# Tuning a nanobody against a bacterial DUF6915 protein

The starting design is a nanobody (VHH) that uses CDR2 and CDR3 to sit on a mostly helical surface of a bacterial DUF6915 domain-containing protein. All structures and binding outcomes here are computed predictions, not measurements.

Target: MAHPYHHAVSSARTFGGQPEEYLPIHNWFDQTKAHLPDVRHRALLHSSFGIFLCEQVFGATLTLATGRQVPVRLIGEQHVREDMGGEIPTVQDWLGDLPLRPWMTRGAARLSEEGT

Starting design: EVQLVESGGGLVQPGGSLRLSCAASGRTSSIAAMAWFRQAPGQEREFVAGIWSSGGYTLYADSVRGRFTNSRDNSKNTLYLQMNSLRAEDTAVYYCAASDNQYTPFLSMLRTKSYWGQGTLVTVSS

Backbone model:
């Protein structure tokens, strides 16, 4: 789990509590480093859809040791903005230029070509 | 599977100190986090201190910060809780917990599948 600690410090500064309470969420966003060797690993979770998934995994709020509840959506938005130059890319932003492949469609034996 | 065995509980005067140990055995390489919880009579189990295996980062409940120190001896797979300046309100059964899921927040160990010891009693008598 490389280097989510700076995000955790930012979360504690913004939402309270201690950085260590936020590590599971920030580690979760960066898990894709194990699957792609460069910054493109972020295409999988550093997006508005990734933030939605984060809420499905962790629930709507993170409860701090003090009892304070922090919206998981806000923690996820902070992580993505910090890694993506202040932006929250959409799935379309990441995947809109992805070439269509035969395996993406059912039953087709023909390869799709540009302009097909 | 992970087994956890706590030890070190006992009777101590207010202002005194105790050191709890939690020995982990079994598939200890899968442990992503360990934590101490405590339960006073008539109360729910509450978080005391936790430590992540990766990075060794520790978290303390506000009620114990500055008095308790959590540490882990990786060579012995043992978690320690050094408890100083003990107060009557620290009286509880202390439980060691472990999780093999690095995405489980410490407080969520109470509601998710986690490994637990049988507990060790700490009594602080006034």
């Amino acid at each position: 789990m490389a280097h989510p600690y700076h995000h955790a410090v930012s979360s504690a500064r913004t939402f309270g509590g201690q950085p260590e309470e936020y590590l599971p969420i920030h580690n979760w966003f960066d898990q894709t480093k194990a699957h792609l060797p460069d910054v493109r690993h972020r295409a999988l979770l550093h997006s508005s859809f990734g933030i939605f998934l984060c809420e499905q995994v962790f629930g709507a709020t993170l409860t701090l040791a003090t009892g304070r509840q922090v919206p998981v959506r806000l923690i996820g938005e902070q992580h993505v903005r910090e890694d993506m130059g202040g932006e929250i890319p959409t799935v379309q932003d990441w995947l809109g230029d992805l070439p269509l492949r035969p395996w993406m469609t059912r039953g087709a034996a023909r390869l799709s070509e540009e302009g097909t | 599977e992970v087994q956890l065995v706590e030890s070190g509980g006992g009777l101590v005067q207010p202002g005194g100190s105790l050191r709890l140990s939690c020995a982990a055995s079994g598939r200890t390489s899968s442990i992503a986090a360990m934590a101490w919880f405590r339960q006073a009579p008539g109360q729910e189990r509450e978080f005391v201190a936790g430590i992540w295996s990766s990075g060794g980062y520790t978290l303390y409940a506000d009620s114990v910060r500055g008095r308790f120190t959590n540490s882990r001896d990786n060579s012995k797979n043992t978690l320690y809780l050094q408890m100083n300046s003990l107060r009557a309100e620290d009286t509880a059964v202390y439980y060691c917990a472990a999780s093999d899921n690095q995405y489980t927040p410490f407080l969520s160990m109470l509601r998710t599948k986690s490994y637990w010891g049988q507990g060790t009693l700490v009594t602080v008598s006034s």

Numbering runs sequentially along each chain, not by an antibody scheme. In CDR2, Trp52 rests on target Pro24 and hydrogen bonds to the Glu20 backbone. Tyr57 lies against target Tyr5, Glu20 and Leu23, and Leu59 against target Gln18 and Glu21. The backbone of framework Tyr60 hydrogen bonds to that same Gln18.

In CDR3, Tyr103 meets target Asn27, Trp28 and Phe58, Pro105 covers target Pro24 and Leu62, and Leu107 reaches Ala65 in a target loop. Each mutant is built on, and compared with, the best design so far, called the template.

## 1. T104V

T104V is predicted to improve binding and becomes the template. This CDR3 position only grazes target Pro24, before and after. Valine swaps a hydroxyl for a methyl while keeping the branched shape, but the contacts don't explain the gain.

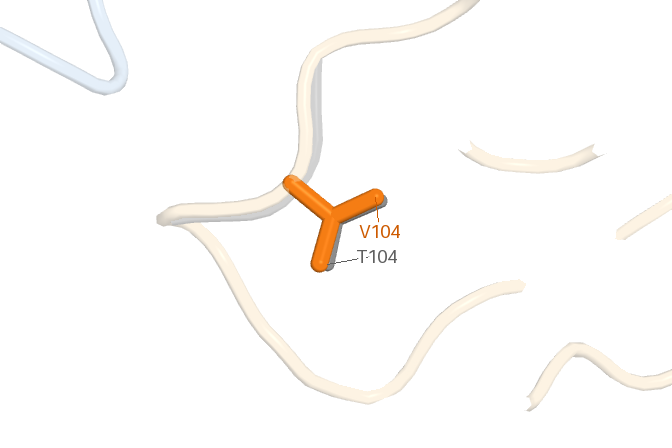
T104V, with the old side chain gray and the new one orange; target residues, blue in close-ups, are too distant to appear here. Only one of the repeated predictions is pictured each time, with dashes for its possible hydrogen bonds; a bond that most other predictions lack is treated as absent in the text.

## 2. L59I

Predicted binding is much weaker with L59I, so leucine stays. Leu59 lies against target Gln18 and Glu21, whereas the mutant has no reliable placement on the target. Isoleucine is similarly hydrophobic but branches closer to the backbone, which suggests that shape matters here.

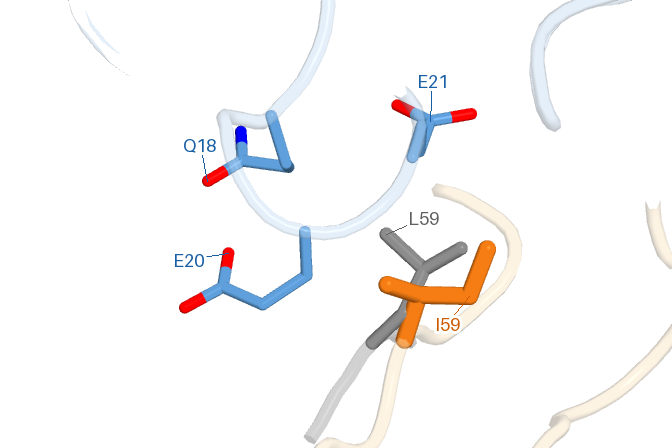
L59I beside target Gln18, Glu20 and Glu21.

## 3. Y57T/L59S/V104L

Y57T/L59S/V104L is predicted to impair binding severely and is dropped. In the template, Tyr57 spans target Met1, Tyr5, Glu20 and Leu23, with Leu59 covering the neighboring patch. No convincing complex emerges for the mutant. Two small polar residues probably cannot replace that CDR2 surface, though the larger residue at 104 may contribute.

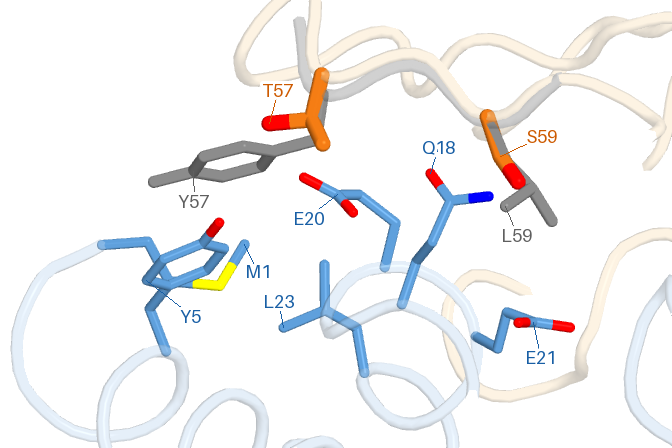
Y57T and L59S laid onto the earlier pose, near target Tyr5, Gln18, Glu20, Glu21 and Leu23.

## 4. S54D/F106L/L107V

With S54D/F106L/L107V, predicted binding is much stronger, and all three changes enter the template. Val107 keeps leucine's contact with target Ala65 using a shorter side chain. Ser54 in CDR2 brushes target Met1, while Asp54 has no lasting partner, and neither residue at 106 has one. Binder Trp52 now rests against target Glu20 instead of hydrogen bonding to it. These modest shifts don't explain so large a gain, and no single change can take the credit.

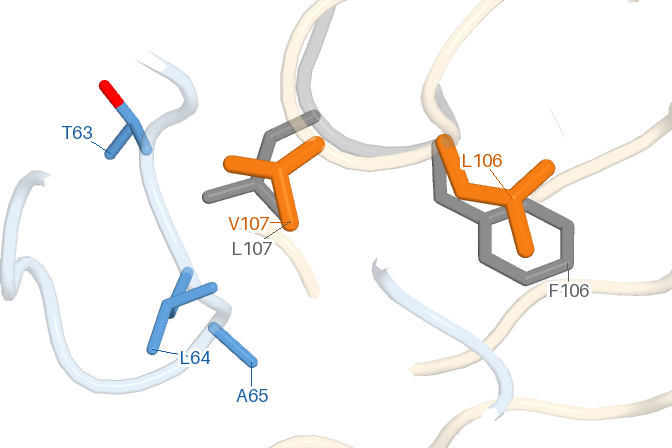
L107V and F106L near target Thr63, Leu64 and Ala65.

## 5. S99D/Y103F/K113A

S99D/Y103F/K113A gives far weaker predicted binding, leaving the template unchanged. Tyr103 there contacts target Asn27, Trp28, Gln31 and Phe58, while Ser99 and Lys113 make no persistent target contact. The mutant cannot be placed with confidence. Adding an acid and removing a base could disturb CDR3, but this mutant alone cannot separate the three changes.

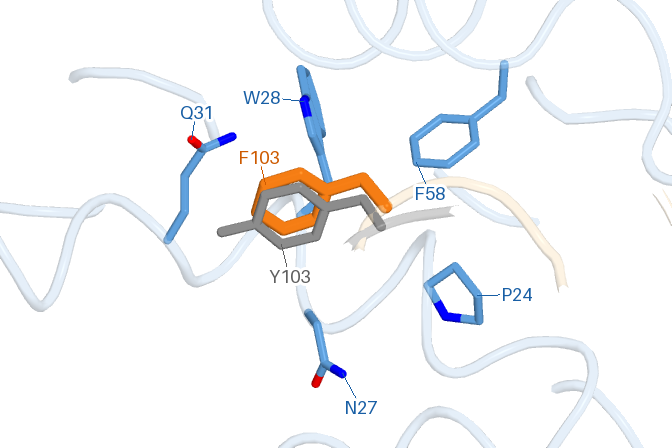
Y103F laid onto the earlier pose, among target Asn27, Trp28, Gln31 and Phe58.

## 6. W52D/Y103W

Predicted binding is weaker for W52D/Y103W, and it is not kept. Trp103 retains the partners of tyrosine, so a larger ring appears to fit. Asp52, however, loses tryptophan's packing against target Glu20 and Pro24. Binder Tyr57 also leaves target Tyr5, while Val107 gains target Leu64. Replacing a broad ring with a short acid near a glutamate is a plausible cause, though it is not isolated.

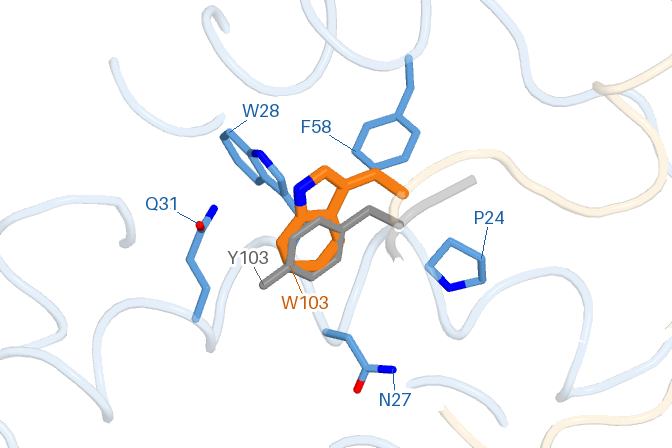
Y103W beside target Asn27, Trp28, Gln31 and Phe58.

## 7. W52M/Y57V/P105A

W52M/Y57V/P105A is predicted to impair binding greatly, so the template stands. It removes both CDR2 rings around target Glu20, along with the proline that now touches target Pro24, Phe58 and Leu62. No dependable binding mode remains, perhaps because packing surface and loop rigidity are lost together.

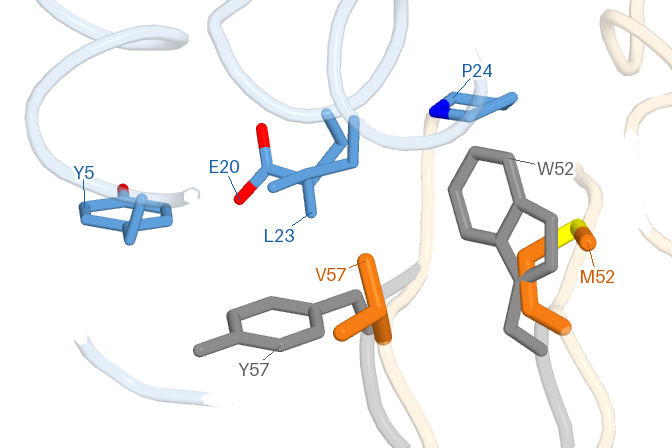
Y57V and W52M with target Tyr5, Glu20, Leu23 and Pro24.

## 8. Y103D

Y103D alone makes predicted binding much weaker and is discarded. Tyrosine's ring sits against target Trp28 and Phe58, with Asn27 and Gln31 alongside, but with aspartate the complex becomes uncertain. A short, charged side chain probably both underfills this aromatic patch and is costly to bury there.

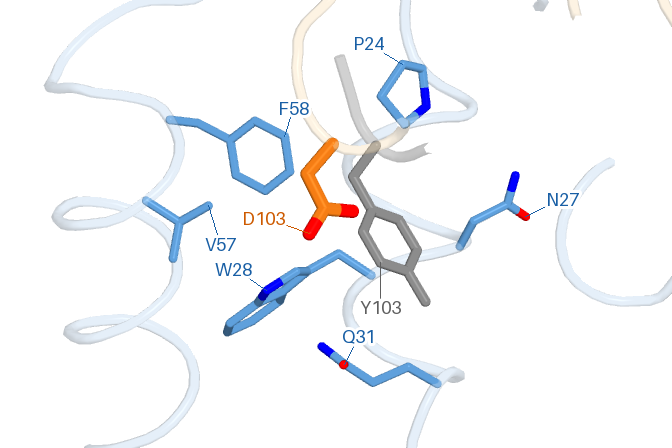
Y103D laid onto the earlier pose, facing target Asn27, Trp28, Gln31 and Phe58.

## 9. Y103I/P105S/R111Y

Predicted binding is far weaker with Y103I/P105S/R111Y, and nothing carries forward. Template residues Tyr103 and Pro105 share target Phe58, while Arg111, also in CDR3, skims Thr63 on a target strand. The mutant has no trustworthy pose. Isoleucine lacks a flat face and serine is polar and flexible, so either could spoil the fit around Phe58.

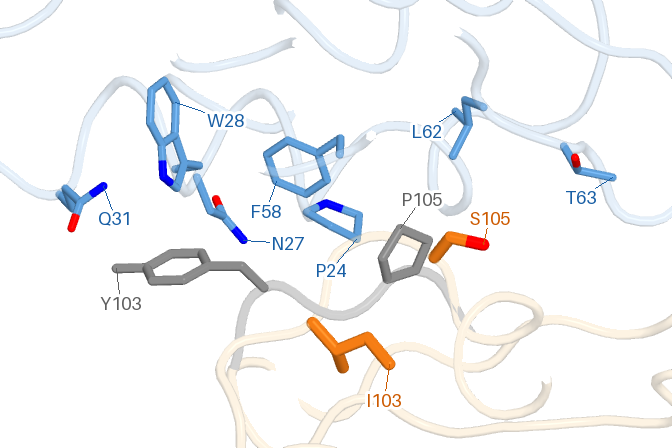
Y103I and P105S laid onto the earlier pose, near target Pro24, Trp28, Phe58 and Leu62.

## 10. Y103L/P105Q

Y103L/P105Q is predicted to impair binding sharply and is set aside. The original pair covers a hydrophobic patch formed by target Pro24, Trp28, Phe58 and Leu62, and the new pair yields no reliable contacts to inspect. Leucine may be a poor substitute for a ring, and glutamine would bring a polar amide onto a nonpolar surface.

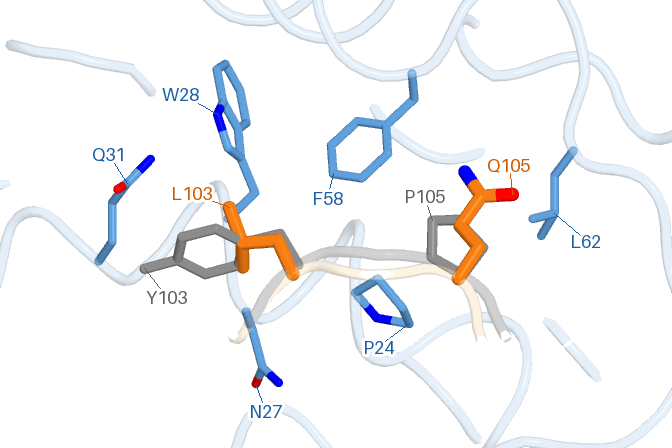
Y103L and P105Q with target Pro24, Trp28, Phe58 and Leu62.

## 11. Y57R/L59S/V104F

For Y57R/L59S/V104F, predicted binding is much weaker, so the template is retained. Tyr57 and Leu59 lie against target Glu20 and Glu21, respectively. Arginine might seem suited to those acids, yet the mutant finds no clear placement. This patch may favor packing over charge pairing, although the bulky Phe104, where valine just reaches target Pro24, could also interfere.

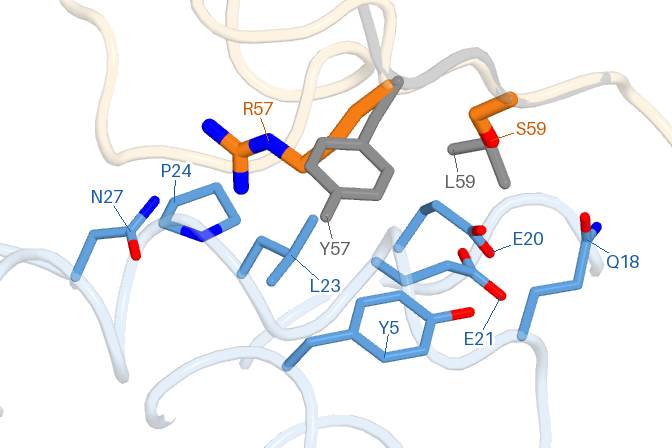
Y57R and L59S laid onto the earlier pose, by target Tyr5, Gln18, Glu20 and Glu21.

## 12. K113A

K113A is predicted to impair binding, and lysine stays. Neither residue holds a contact with the target. Elsewhere, Pro105 loses target Phe58, and Trp52 trades its packing against target Glu20 for the earlier hydrogen bond. The effect looks indirect, possibly through the shape of CDR3, and may account for part of the loss in mutant 5.

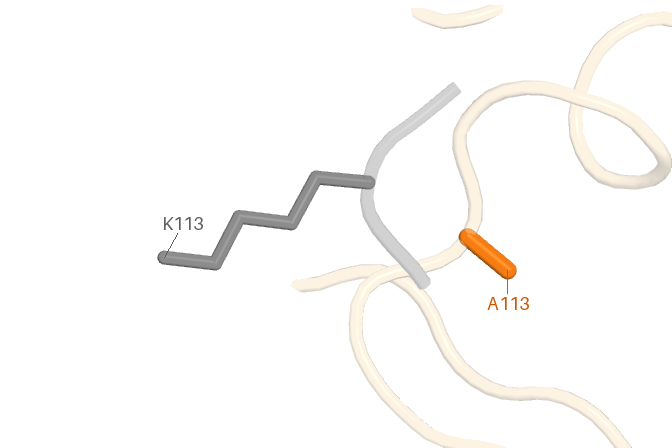
K113A, with the old binder laid onto the new pose and no target residue close enough to draw.

## 13. Y103N/V104A

Y103N/V104A leaves predicted binding far weaker and is not adopted. The mutant's position on the target is unresolved. Asparagine could in principle hydrogen bond with target Asn27 or Gln31, but it probably cannot replace a ring against Trp28 and Phe58. Trimming Val104 may add to the cost.

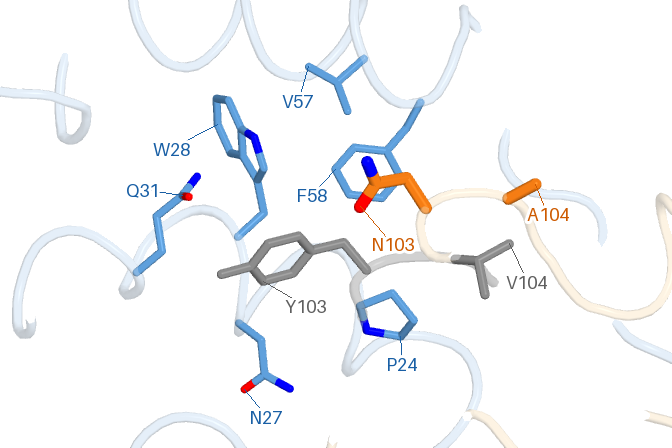
Y103N and V104A near target Pro24, Asn27, Trp28, Gln31 and Phe58.

## 14. Y103R/V107A/R111Y

Much weaker predicted binding also follows Y103R/V107A/R111Y, which is dropped. It puts a charge at the aromatic site, shortens the side chain on target Ala65 and replaces the arginine near target Thr63. No credible pose results. Losing the ring at 103 fits the earlier pattern, but the other changes may matter too.

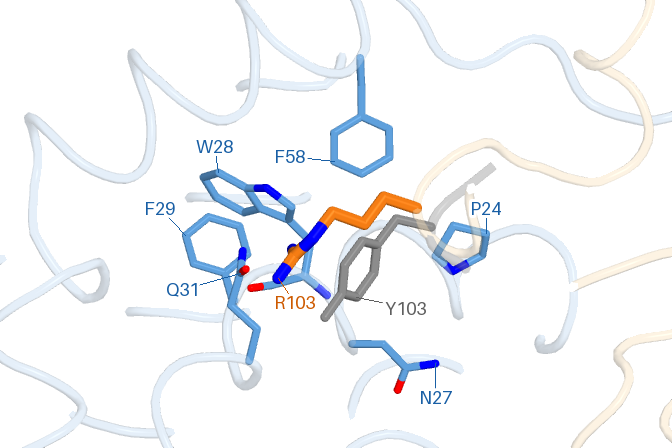
Y103R laid onto the earlier pose, beside target Asn27, Trp28, Gln31 and Phe58.

## 15. R111Q

Predicted binding is weaker with R111Q, so arginine remains. Its light touch on target Thr63 disappears with glutamine. As with K113A, Pro105 loses target Phe58 and Trp52 returns to hydrogen bonding with target Glu20. The shared pattern suggests that both basic residues help position CDR3.

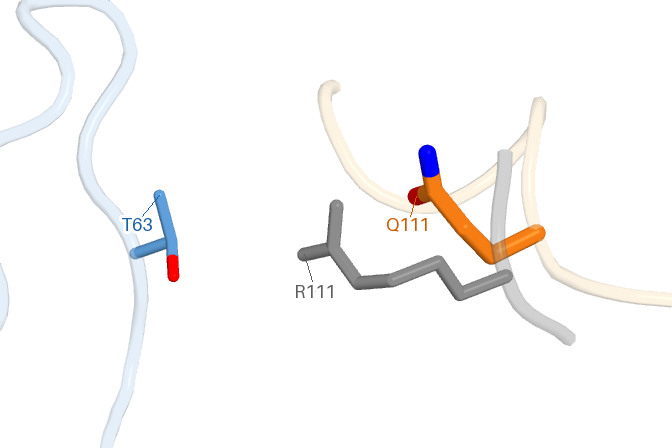
R111Q next to target Thr63.

## 16. T58R/L59K

T58R/L59K is predicted to impair binding heavily, and the template holds. In CDR2, Thr58 only brushes target Glu20, while Leu59 rests on target Gln18 and Glu21. Despite the nearby acids, the two positive residues produce no well-defined complex. As with isoleucine and serine at 59, losing leucine's fit is a likely contributor.

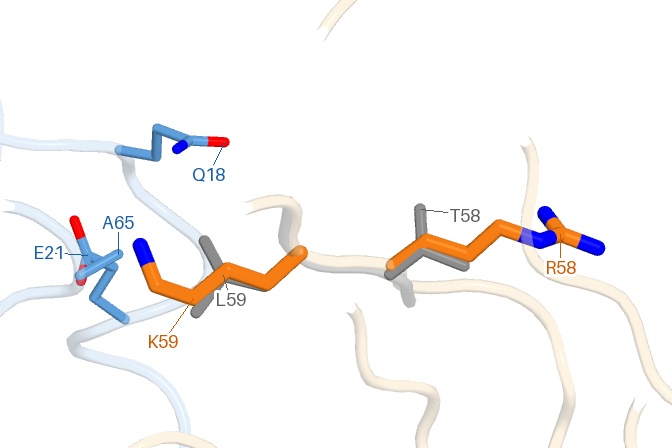
L59K and T58R laid onto the earlier pose, with target Gln18, Glu21 and Ala65.

## 17. S53L/Y103F

Predicted binding is stronger with S53L/Y103F, which becomes the template. Phe103 keeps tyrosine's contacts with target Asn27, Trp28, Gln31 and Phe58, so the hydroxyl appears dispensable. Position 53 in CDR2 has no stable target contact before or after, and the contacts don't reveal which change helps. The result does suggest that mutant 5 suffers mainly from S99D and K113A.

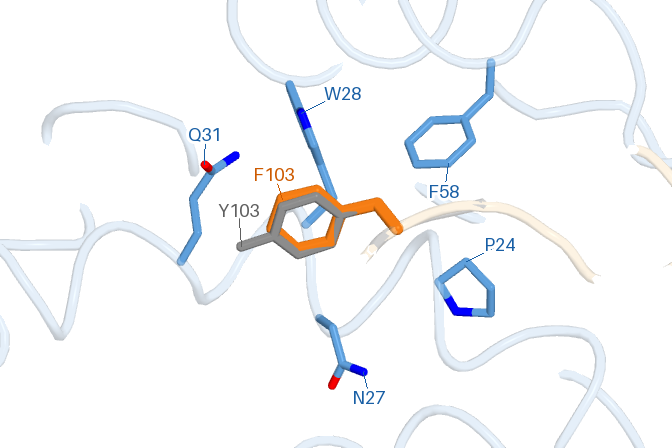
Y103F among target Pro24, Asn27, Trp28, Gln31 and Phe58.

## The final design and what the target wants

Mutant 17 is the best overall: EVQLVESGGGLVQPGGSLRLSCAASGRTSSIAAMAWFRQAPGQEREFVAGIWLDGGYTLYADSVRGRFTNSRDNSKNTLYLQMNSLRAEDTAVYYCAASDNQFVPLVSMLRTKSYWGQGTLVTVSS

It carries S53L/S54D/Y103F/T104V/F106L/L107V, and its predicted binding is much stronger than that of the starting design. In the confidently modelled interface, the framework also contributes: Phe47 meets target Ala65, and Arg65 joins the Tyr60 backbone in hydrogen bonding to target Gln18.

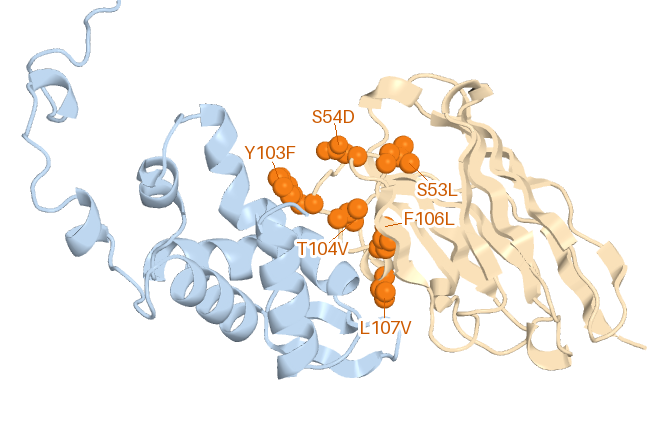
The final complex, with the target pale blue, the binder pale orange and side chains that differ from the start as orange spheres.

In CDR3, the predictions favor an aromatic ring at 103 against target Trp28 and Phe58, with phenylalanine in the best design. They also favor valine at 104, and a hydrophobic residue such as valine at 107 on target Ala65. Pro105 is worth keeping over target Pro24, Phe58 and Leu62, although it is only ever replaced alongside other residues.

In CDR2, they favor leucine at 59 against target Gln18 and Glu21, where even isoleucine fares badly. The broad rings of Trp52 and Tyr57 appear to suit the target helix around Glu20, again judging from combined changes.

The predictions argue against nonaromatic residues at 103, against trading CDR2 packing for small polar or charged side chains, and against removing binder Arg111 or Lys113 just because they make little or no contact with the target.